Mutating an antibody Fv against a KTSC domain protein

An arginine on a helix was the most distinctive residue of this site, offering a positive charge amid hydrophobic side chains and a pair of glutamines. The target was a KTSC domain-containing protein from the Bacteroidota/Chlorobiota group, and the binder was an antibody Fv.

Target sequence: MEHYLNKSGNSPITRFLIEDEKVTVWYNDDTSYSYSYPRAGQPIVDKIKELAVLGEGLATFISQQAKFLYDHKIDKPGT

Starting design: VH: EVTLKESGPALVKPTQTLTLTCTFSGFSSSTSDFDVGWIRQPPGKALEWLANIYGKDDKAYNPSLKNRLTISKDTSKNQVVLTMTNMDPVDTATYYCARNQNNFFDVWGQGTMVTVSS VL: DIQMTQSPSSLSASVGDRVTITCLASEDGDFLVAWYQQKPGKAPKLLIYATDILQSGVPSRFSGSGSGTDYTLTISSLQPEDFATYYCQQYYNGILTFGGGTKVEIK

Predicted starting complex, target first:
């Protein structure tokens, strides 16, 4: 689990975890969402990983391109 | 291996509600992992996106048709259902369901033609 | 709402020609564009996704490219079986939009 740099200072994203075919993103309310190759596809997941490491633009990209592409059966909040 | 098939009426009268069912098979995982979209095509015209359902219950609708559309999933029957209210002759089209894979449609049903006339 | 303006609406070309079809987005964005082939009486078939990734089983003469507002599908050497209508598609902020289509006729 890694700290999100939040270079803009305005992102609600706080942490992320990169795995081989999956990335998990945590928000400041402790909600988390995972994006995996089977569901979101490699291009979207790899871009999320890239922006997570960069520390800027991640929340915007997710809203524009990956809305609803999180893993519904794996990353429900509170489990 | 994955197949989708649309079913519903071929003829609908103006003002009636259209109900279409997409039945899918050939999956190795549960239907909760399966995203589906509906697309229509009037004769000789372009494709028009109608609605998507993601997972169990996340939904998106074409904003020009939002007040007329409802999409739902019945995971026990491997089905996605689309309803469209207040049908009009301009809604005459072939209606497709398709597997939505990260917002691209990689597997399509054969389509079902719906004619709206009195 | 993002409009996708597809051009040309139709074209005729000879076997072996290089064919290029363009989609223009109404706004600048980091779009992931798909391209579909549809033959008469058949459902569409996915050719290209995420702008430039070839779908499995699609011949390598098909390629996609683009950025910003301009996106293209290229057929490097047109074959007789490529007679079809082609559609682009994008997704942005929860809304999915198709282009108006391009009918390709082979001389």
């Amino acid at each position: 689990m890694e700290h999100y740099l939040n270079k803009s200072g305005n992102s609600p994203i706080t942490r992320f975890l990169i795995e081989d075919e999956k990335v998990t993103v945590w928000y400041n309310d402790d909600t988390s969402y995972s994006y995996s190759y089977p569901r979101a596809g490699q291009p979207i997941v790899d871009k999320i990983k890239e922006l997570a490491v960069l520390g800027e633009g991640l929340a915007t990209f997710i809203s524009q391109q990956a809305k609803f592409l999180y893993d519904h059966k794996i990353d429900k909040p509170g489990t | 291996e994955v197949t989708l098939k649309e079913s519903g009426p071929a003829l609908v009268k103006p003002t009636q509600t259209l109900t279409l069912t997409c039945t899918f098979s050939g999956f190795s995982s549960s239907t909760s992992d399966f995203d589906v979209g509906w697309i229509r095509q009037p004769p000789g015209k372009a494709l028009e996106w109608l609605a998507n359902i993601y997972g169990k219950d996340d939904k998106a609708y074409n904003p020009s048709l939002k007040n007329r559309l409802t999409i739902s999933k019945d995971t026990s029957k491997n089905q996605v259902v689309l309803t469209m209210t207040n049908m009009d002759p301009v809604d005459t089209a072939t209606y497709y369901c398709a597997r939505n894979q990260n917002n691209f449609f990689d597997v399509w049903g054969q389509g079902t033609m719906v004619t709206v006339s009195s | 709402d993002i409009q996708m303006t597809q051009s040309p609406s139709s074209l005729s070309a000879s076997v072996g020609d290089r064919v290029t079809i363009t989609c223009l987005a109404s706004e600048d964005g980091d779009f992931l564009v798909a391209w579909y082939q549809q033959k008469p009486g058949k459902a569409p078939k996915l050719l290209i996704y995420a702008t430039d990734i070839l779908q499995s089983g699609v011949p390598s003469r098909f390629s996609g490219s683009g950025s910003g507002t301009d996106y293209t599908l290229t057929i490097s050497s047109l074959q007789p079986e490529d007679f079809a209508t082609y559609y682009c598609q994008q997704y942005y902020n929860g809304i999915l939009t198709f282009g108006g289509g391009t009918k390709v006729e082979i001389k």

All structures and changes in binding were predicted computationally, and none was confirmed by measurement. Numbering is sequential along each chain, with no antibody scheme applied. Binder residues are marked heavy or light, and the rest belong to the target.

In the starting model, that arginine, R39, formed a salt bridge with heavy D35. Heavy Y54 lay against F68 and L69, while heavy D58 touched F68 and hydrogen-bonded to Y70. Heavy Q101 bonded to the P38 backbone, and heavy N102 rested on A40 and G41. The light chain covered P43, I44, Q64 and Q65. Each round began from the parent, meaning the best design so far.

Round 1 gave the binder heavy Y54M and N103W, and its predicted engagement with the target was severely impaired. In the parent, the CDR-H2 tyrosine covered F68 and L69, and the CDR-H3 asparagine grazed Q65 and L69. The variant could not be placed reliably. Losing a flat ring or crowding in a tryptophan might each have been responsible.

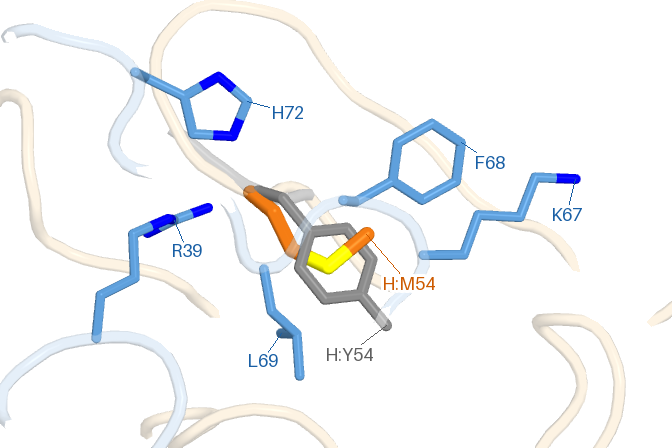
Heavy Y54M is laid onto the parent's pose, with the old side chain gray, the new one orange and target residues, including R39, F68 and L69, blue. These views use one predicted model apiece and draw its polar contacts as dashes; the text goes by what most predictions agree on, which may be fewer bonds.

Round 2 tried light A50L and Y91D, and predicted affinity dropped far below the parent's. The alanine had sat against P43 and the tyrosine against Q65, but no trustworthy complex emerged for the variant. Aspartate would replace a broad packing surface with a charge that is costly to bury, although the leucine may also have contributed.

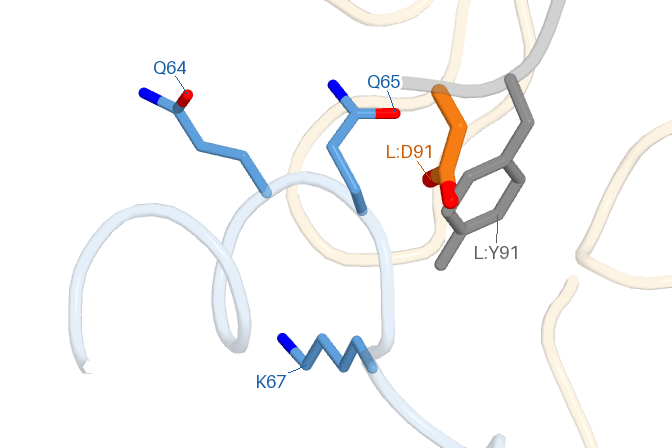
Light Y91D is shown with target Q64, Q65 and K67.

In round 3, heavy D35W and N103Y with light L32H likely disfavored complex formation by a wide margin. The binding geometry became uncertain. The mutations removed the acid paired with R39, put a ring where asparagine had only brushed Q65 and L69, and made the side chain on I44 more polar. Any of these could have hurt.

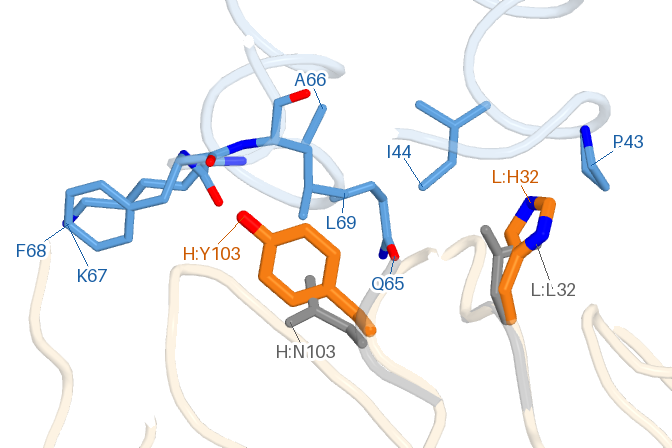
Light L32H and heavy N103Y are overlaid on the parent's pose near target P43, I44, Q65 and L69.

Round 4's heavy S32D and light Y49G probably made little difference to computed binding, and the parent stayed. The serine had skimmed K73, but the aspartate found no lasting partner despite its complementary charge. Light position 49, in the framework, held no steady contact before or after. Heavy N103 settled against L69, with no evident net benefit.

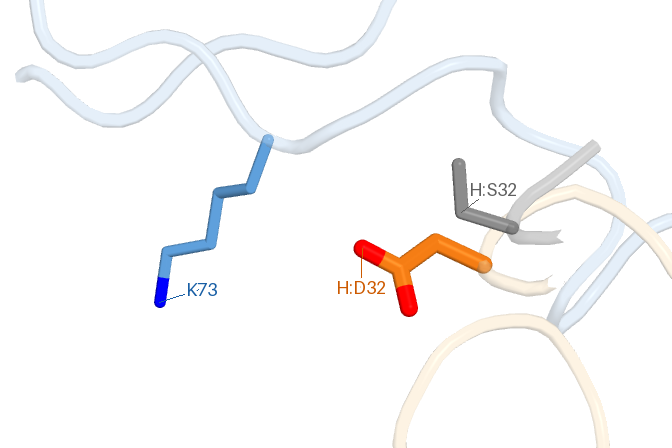
Heavy S32D is shown with target K73.

Taken as a pair, light L32V and A50Y in round 5 appeared neutral for predicted binding and were not kept. Light position 32 exchanged its contact with I44 for one with Q65, while the tyrosine retained the alanine's contact with P43 and reached I44. Heavy N102 also gained a hydrogen bond to the R39 backbone. The larger residue may simply have covered what the smaller one vacated.

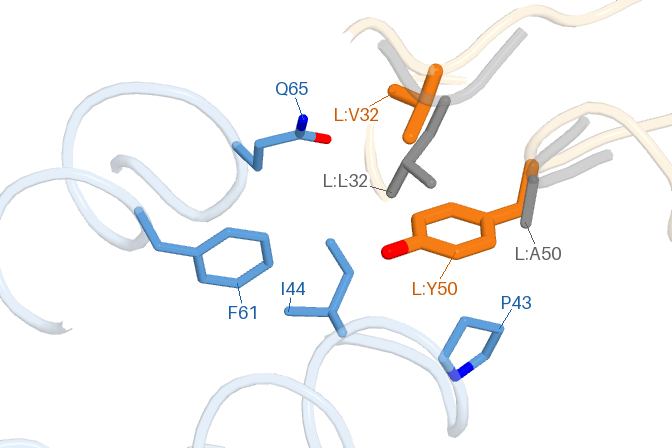
Light A50Y and L32V are shown with target P43, I44, F61 and Q65.

With heavy Y54K and light D30M introduced in round 6, predicted affinity fell sharply, and the model gave no dependable arrangement of the partners. The aspartate had scarcely reached Q65, whereas the tyrosine had lain on F68 and L69. A charged lysine seems poorly suited to that greasy surface, though its effect was not isolated.

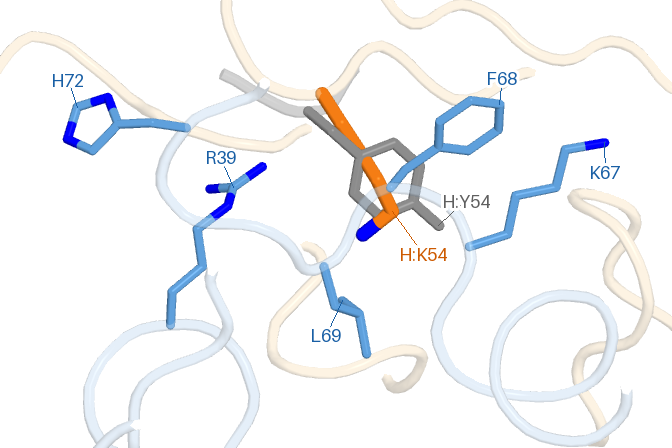
Heavy Y54K is shown near target R39, F68 and L69.

When the binder took on heavy Q101S and N103F in round 7, its modelled engagement was greatly impaired. Its position on the target was left unresolved. Serine may have been too short to keep the glutamine's hydrogen bond to the P38 backbone, and phenylalanine may not have fitted where asparagine had grazed Q65 and L69.

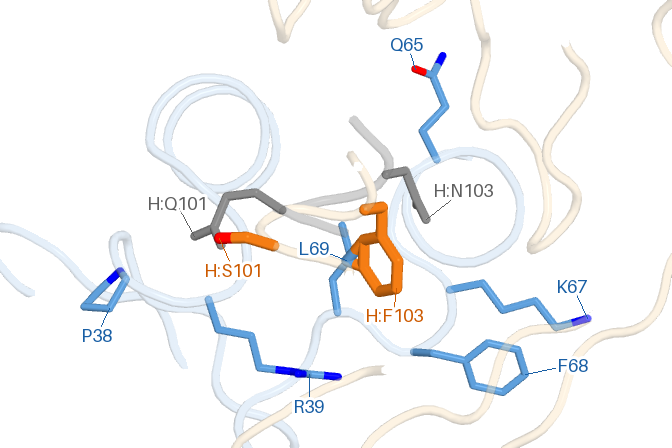
Heavy N103F and Q101S are shown with target P38, R39, Q65 and L69.

Round 8 paired light A50I with Y92S, and predicted affinity was lowered relative to the parent. The alanine had touched P43, and the tyrosine had both leaned on Q64 and hydrogen-bonded to it. The new contacts could not be read with confidence, so an awkward branched side chain at P43 and thinner coverage of Q64 remained guesses.

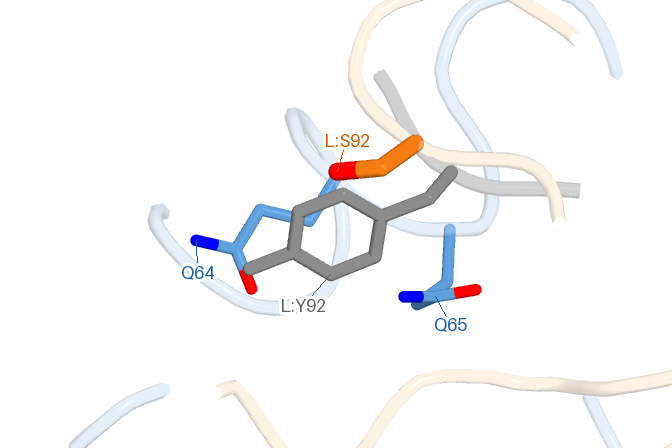
Light Y92S is shown beside target Q64 and Q65.

In round 9, heavy G55M and K56H were predicted to favor complex formation, and this variant became the parent. The glycine had only brushed R39 and H72, whereas methionine lay against R39, whose long side chain offers packing surface as well as charge. The lysine had made no steady contact, but histidine rested on Y70 and hydrogen-bonded to the backbone of Y70 and D71. Its compact ring plausibly held polar groups in place better than a flexible lysine. Either mutation, or both, could have supplied the gain.

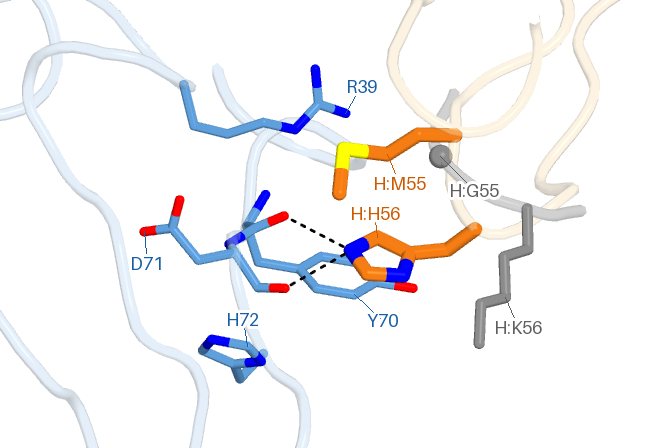
Heavy K56H and G55M are shown with target R39, Y70, D71 and H72.

Round 10's heavy Y54F and D58W with light D30L probably impaired binding, and by a large computed margin. Phenylalanine kept the contact with F68 but lost L69. Tryptophan touched F68 and bonded to Y70, as the aspartate had. The backbone at light position 30 gained a hydrogen bond to Q65, and heavy N103 gained one to the Q65 backbone. These contacts did not explain so large a loss.

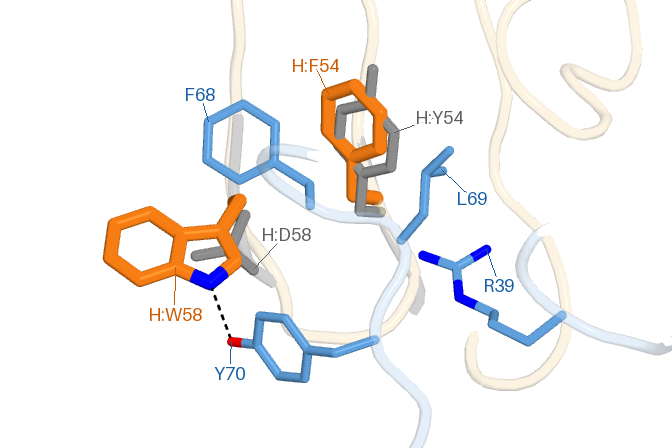
Heavy D58W and Y54F are shown with target R39, F68, L69 and Y70.

Taken together, heavy D35G, Y54N and A60T in round 11 appeared to disfavor predicted binding strongly. No convincing complex was obtained. The alanine had been marginal to F68, but the other mutations removed both the charge facing R39 and the ring on F68 and L69, which seemed the likelier causes.

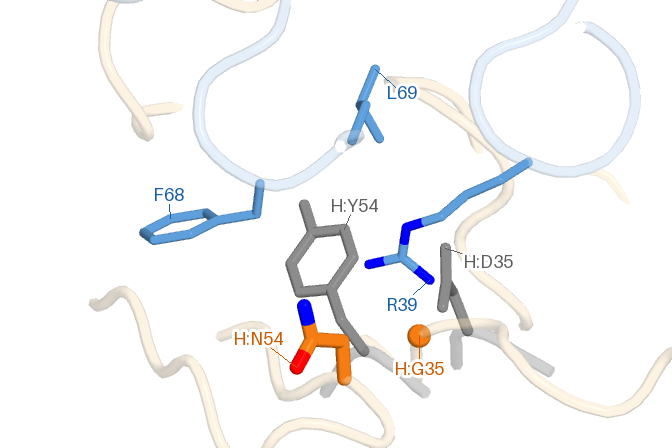
Heavy Y54N and D35G are shown with target R39, F68 and L69.

With heavy D58W and light N93E introduced in round 12, computed affinity fell steeply, and the variant's placement was uncertain. The aspartate had engaged F68 and Y70, and the asparagine had rested on Q64, sharing a backbone-to-backbone hydrogen bond with it. Heavy D58W had now appeared in two large losses, which made it suspect without separating it from its companions.

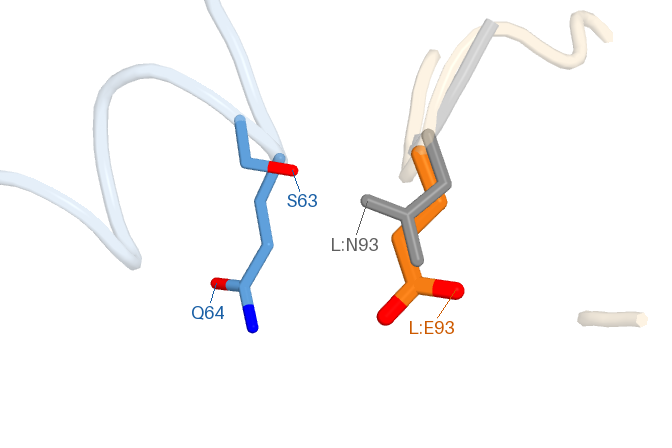
Light N93E is laid onto the parent's pose beside target S63 and Q64.

Round 13 gave the binder heavy M55S and light L32F, and its expected engagement was impaired. Serine hydrogen-bonded to R39 in place of the methionine's packing, and heavy Y54 lost touch with L69. Phenylalanine spread across P43, I44, F61 and Q65, where leucine had covered only I44. The lost heavy-chain packing may have outweighed that broader coverage.

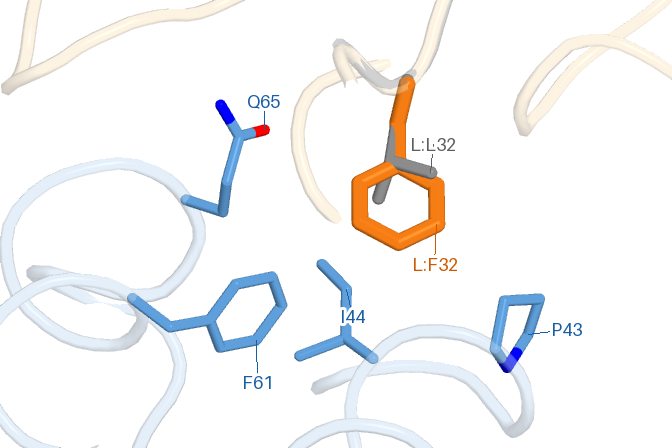
Light L32F is shown with target P43, I44, F61 and Q65.

Round 14 tried heavy D35E and light F31H, and predicted affinity was lower than the parent's. Glutamate kept the salt bridge to R39, and histidine grazed Q65 just as phenylalanine had. Light D30 even gained a salt bridge to K47, and light Y91 a contact with Q64. The contacts left the loss unexplained, though the longer acid might have been strained in reaching the same partner.

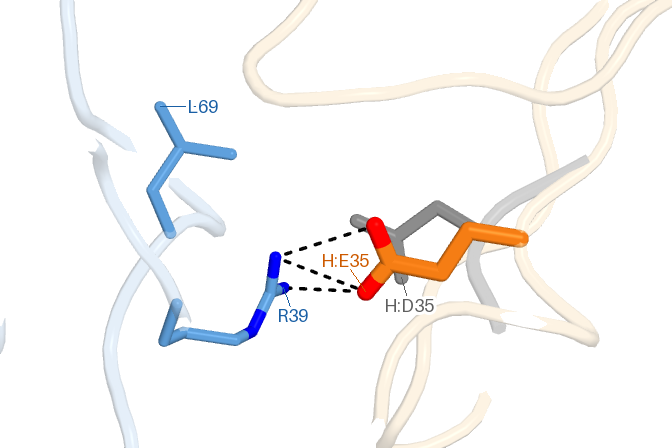
Heavy D35E is shown beside target R39 and L69.

In round 15, heavy F104T and light L32F likely favored formation of the modelled complex, and both were carried forward. The light-chain phenylalanine extended the leucine's contact with I44 to P43 and F61, a hydrophobic patch well suited to an aromatic ring. Heavy position 104 had no lasting target contact in either form, so any effect there was presumably indirect. Light L32F had also been part of the loss in round 13, so the accompanying mutations evidently mattered.

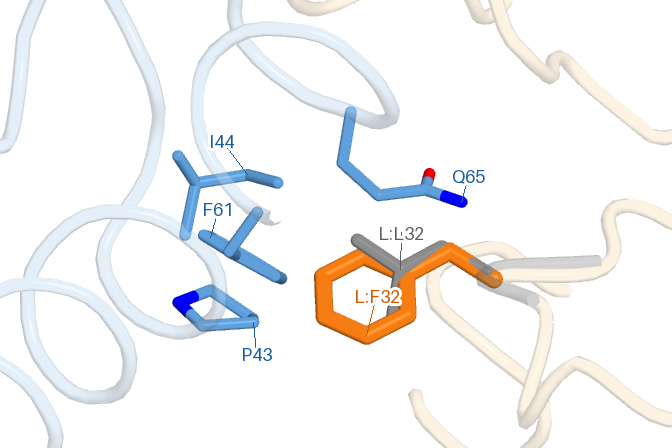
Light L32F is drawn among target P43, I44, F61 and Q65.

Round 16's heavy N102G with light Y92T and G94L probably improved computed binding, giving a new parent. Glycine gave up the asparagine's packing against A40 and only skimmed A40, I44 and L69. Threonine stayed against Q64 but hydrogen-bonded to Q65, where tyrosine had bonded to Q64. Leucine reached K67 and F68 from a position that had lacked steady contact. Heavy N103 also gained a hydrogen bond to the Q65 backbone, and light Y49 replaced light I53 against P43. Added hydrophobic burial and a more pliable CDR-H3 were both plausible reasons, but the credit could not be divided.

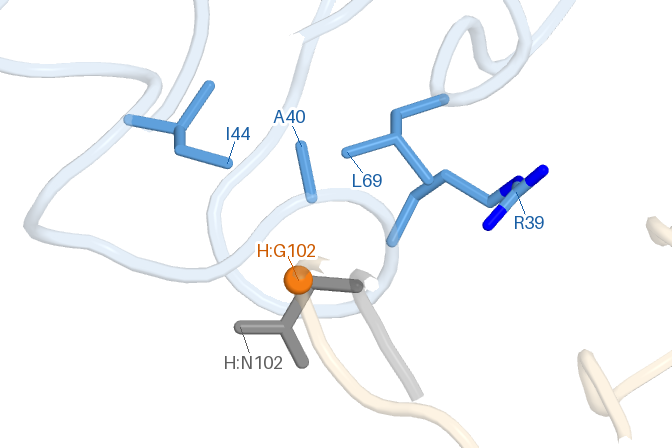
Heavy N102G is shown with target R39, A40, I44 and L69.

Taken as a set, heavy N103L and D106I with light N93T in round 17 appeared to disfavor predicted binding, and the parent was retained. Leucine lay against Q65 and L69 but could not make the asparagine's hydrogen bond to the Q65 backbone. Threonine lost the backbone bond to Q64 and only brushed the two glutamines, while the neighboring light T92 lost its hold on both. Heavy position 106 made no steady contact either way. The added hydrophobic contact apparently did not repay the loss of this polar network.

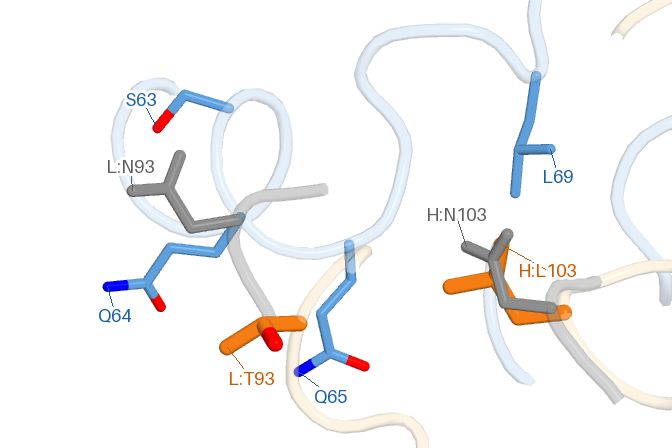
Heavy N103L and light N93T are shown with target S63, Q64, Q65 and L69.

The best design overall came from round 16 and was predicted to bind far better than the start, with a confidently modelled interface. It carried heavy G55M, K56H, N102G and F104T, and light L32F, Y92T and G94L.

Final design: VH: EVTLKESGPALVKPTQTLTLTCTFSGFSSSTSDFDVGWIRQPPGKALEWLANIYMHDDKAYNPSLKNRLTISKDTSKNQVVLTMTNMDPVDTATYYCARNQGNTFDVWGQGTMVTVSS VL: DIQMTQSPSSLSASVGDRVTITCLASEDGDFFVAWYQQKPGKAPKLLIYATDILQSGVPSRFSGSGSGTDYTLTISSLQPEDFATYYCQQYTNLILTFGGGTKVEIK

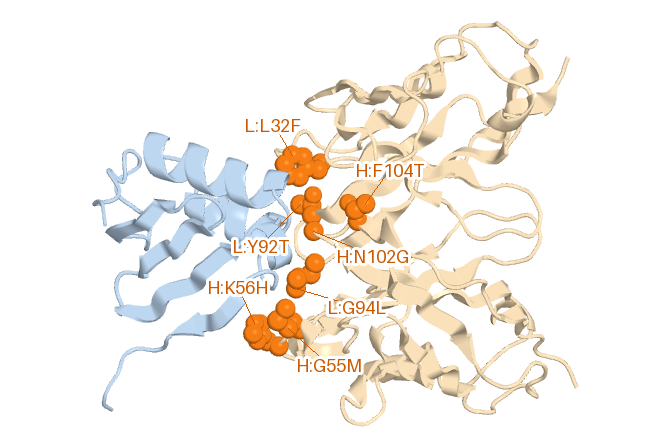
The whole final complex is shown with the target pale blue, the binder pale orange and the side chains that differ from the start as orange spheres.

Since mutations always came in groups, the preferences at single positions are inferences. On the heavy chain, the predictions favored meeting R39 with both a short acid, heavy D35, and a flexible nonpolar side chain, heavy M55. Along F68 to D71, they favored the ring of heavy Y54 for packing, with heavy H56 and D58 supplying hydrogen bonds. The amides of heavy Q101 and N103 suited the target backbone at P38 and Q65.

On the light chain, they favored an aromatic ring, light F32, over P43, I44 and F61, and an aliphatic side chain, light L94, against K67 and F68. Light Y91, T92 and N93 held Q64 and Q65 through packing and hydrogen bonds, while light D30 paired with K47 in the final model.

The predictions went against every variant that replaced heavy D35 or Y54, even conservatively, put a bulky residue at heavy 103 or tryptophan at heavy 58, or changed light N93. They favored keeping the salt bridge to R39 and the hydrogen bonds to the target backbone, while extending nearby side chains onto target surface that was only loosely covered.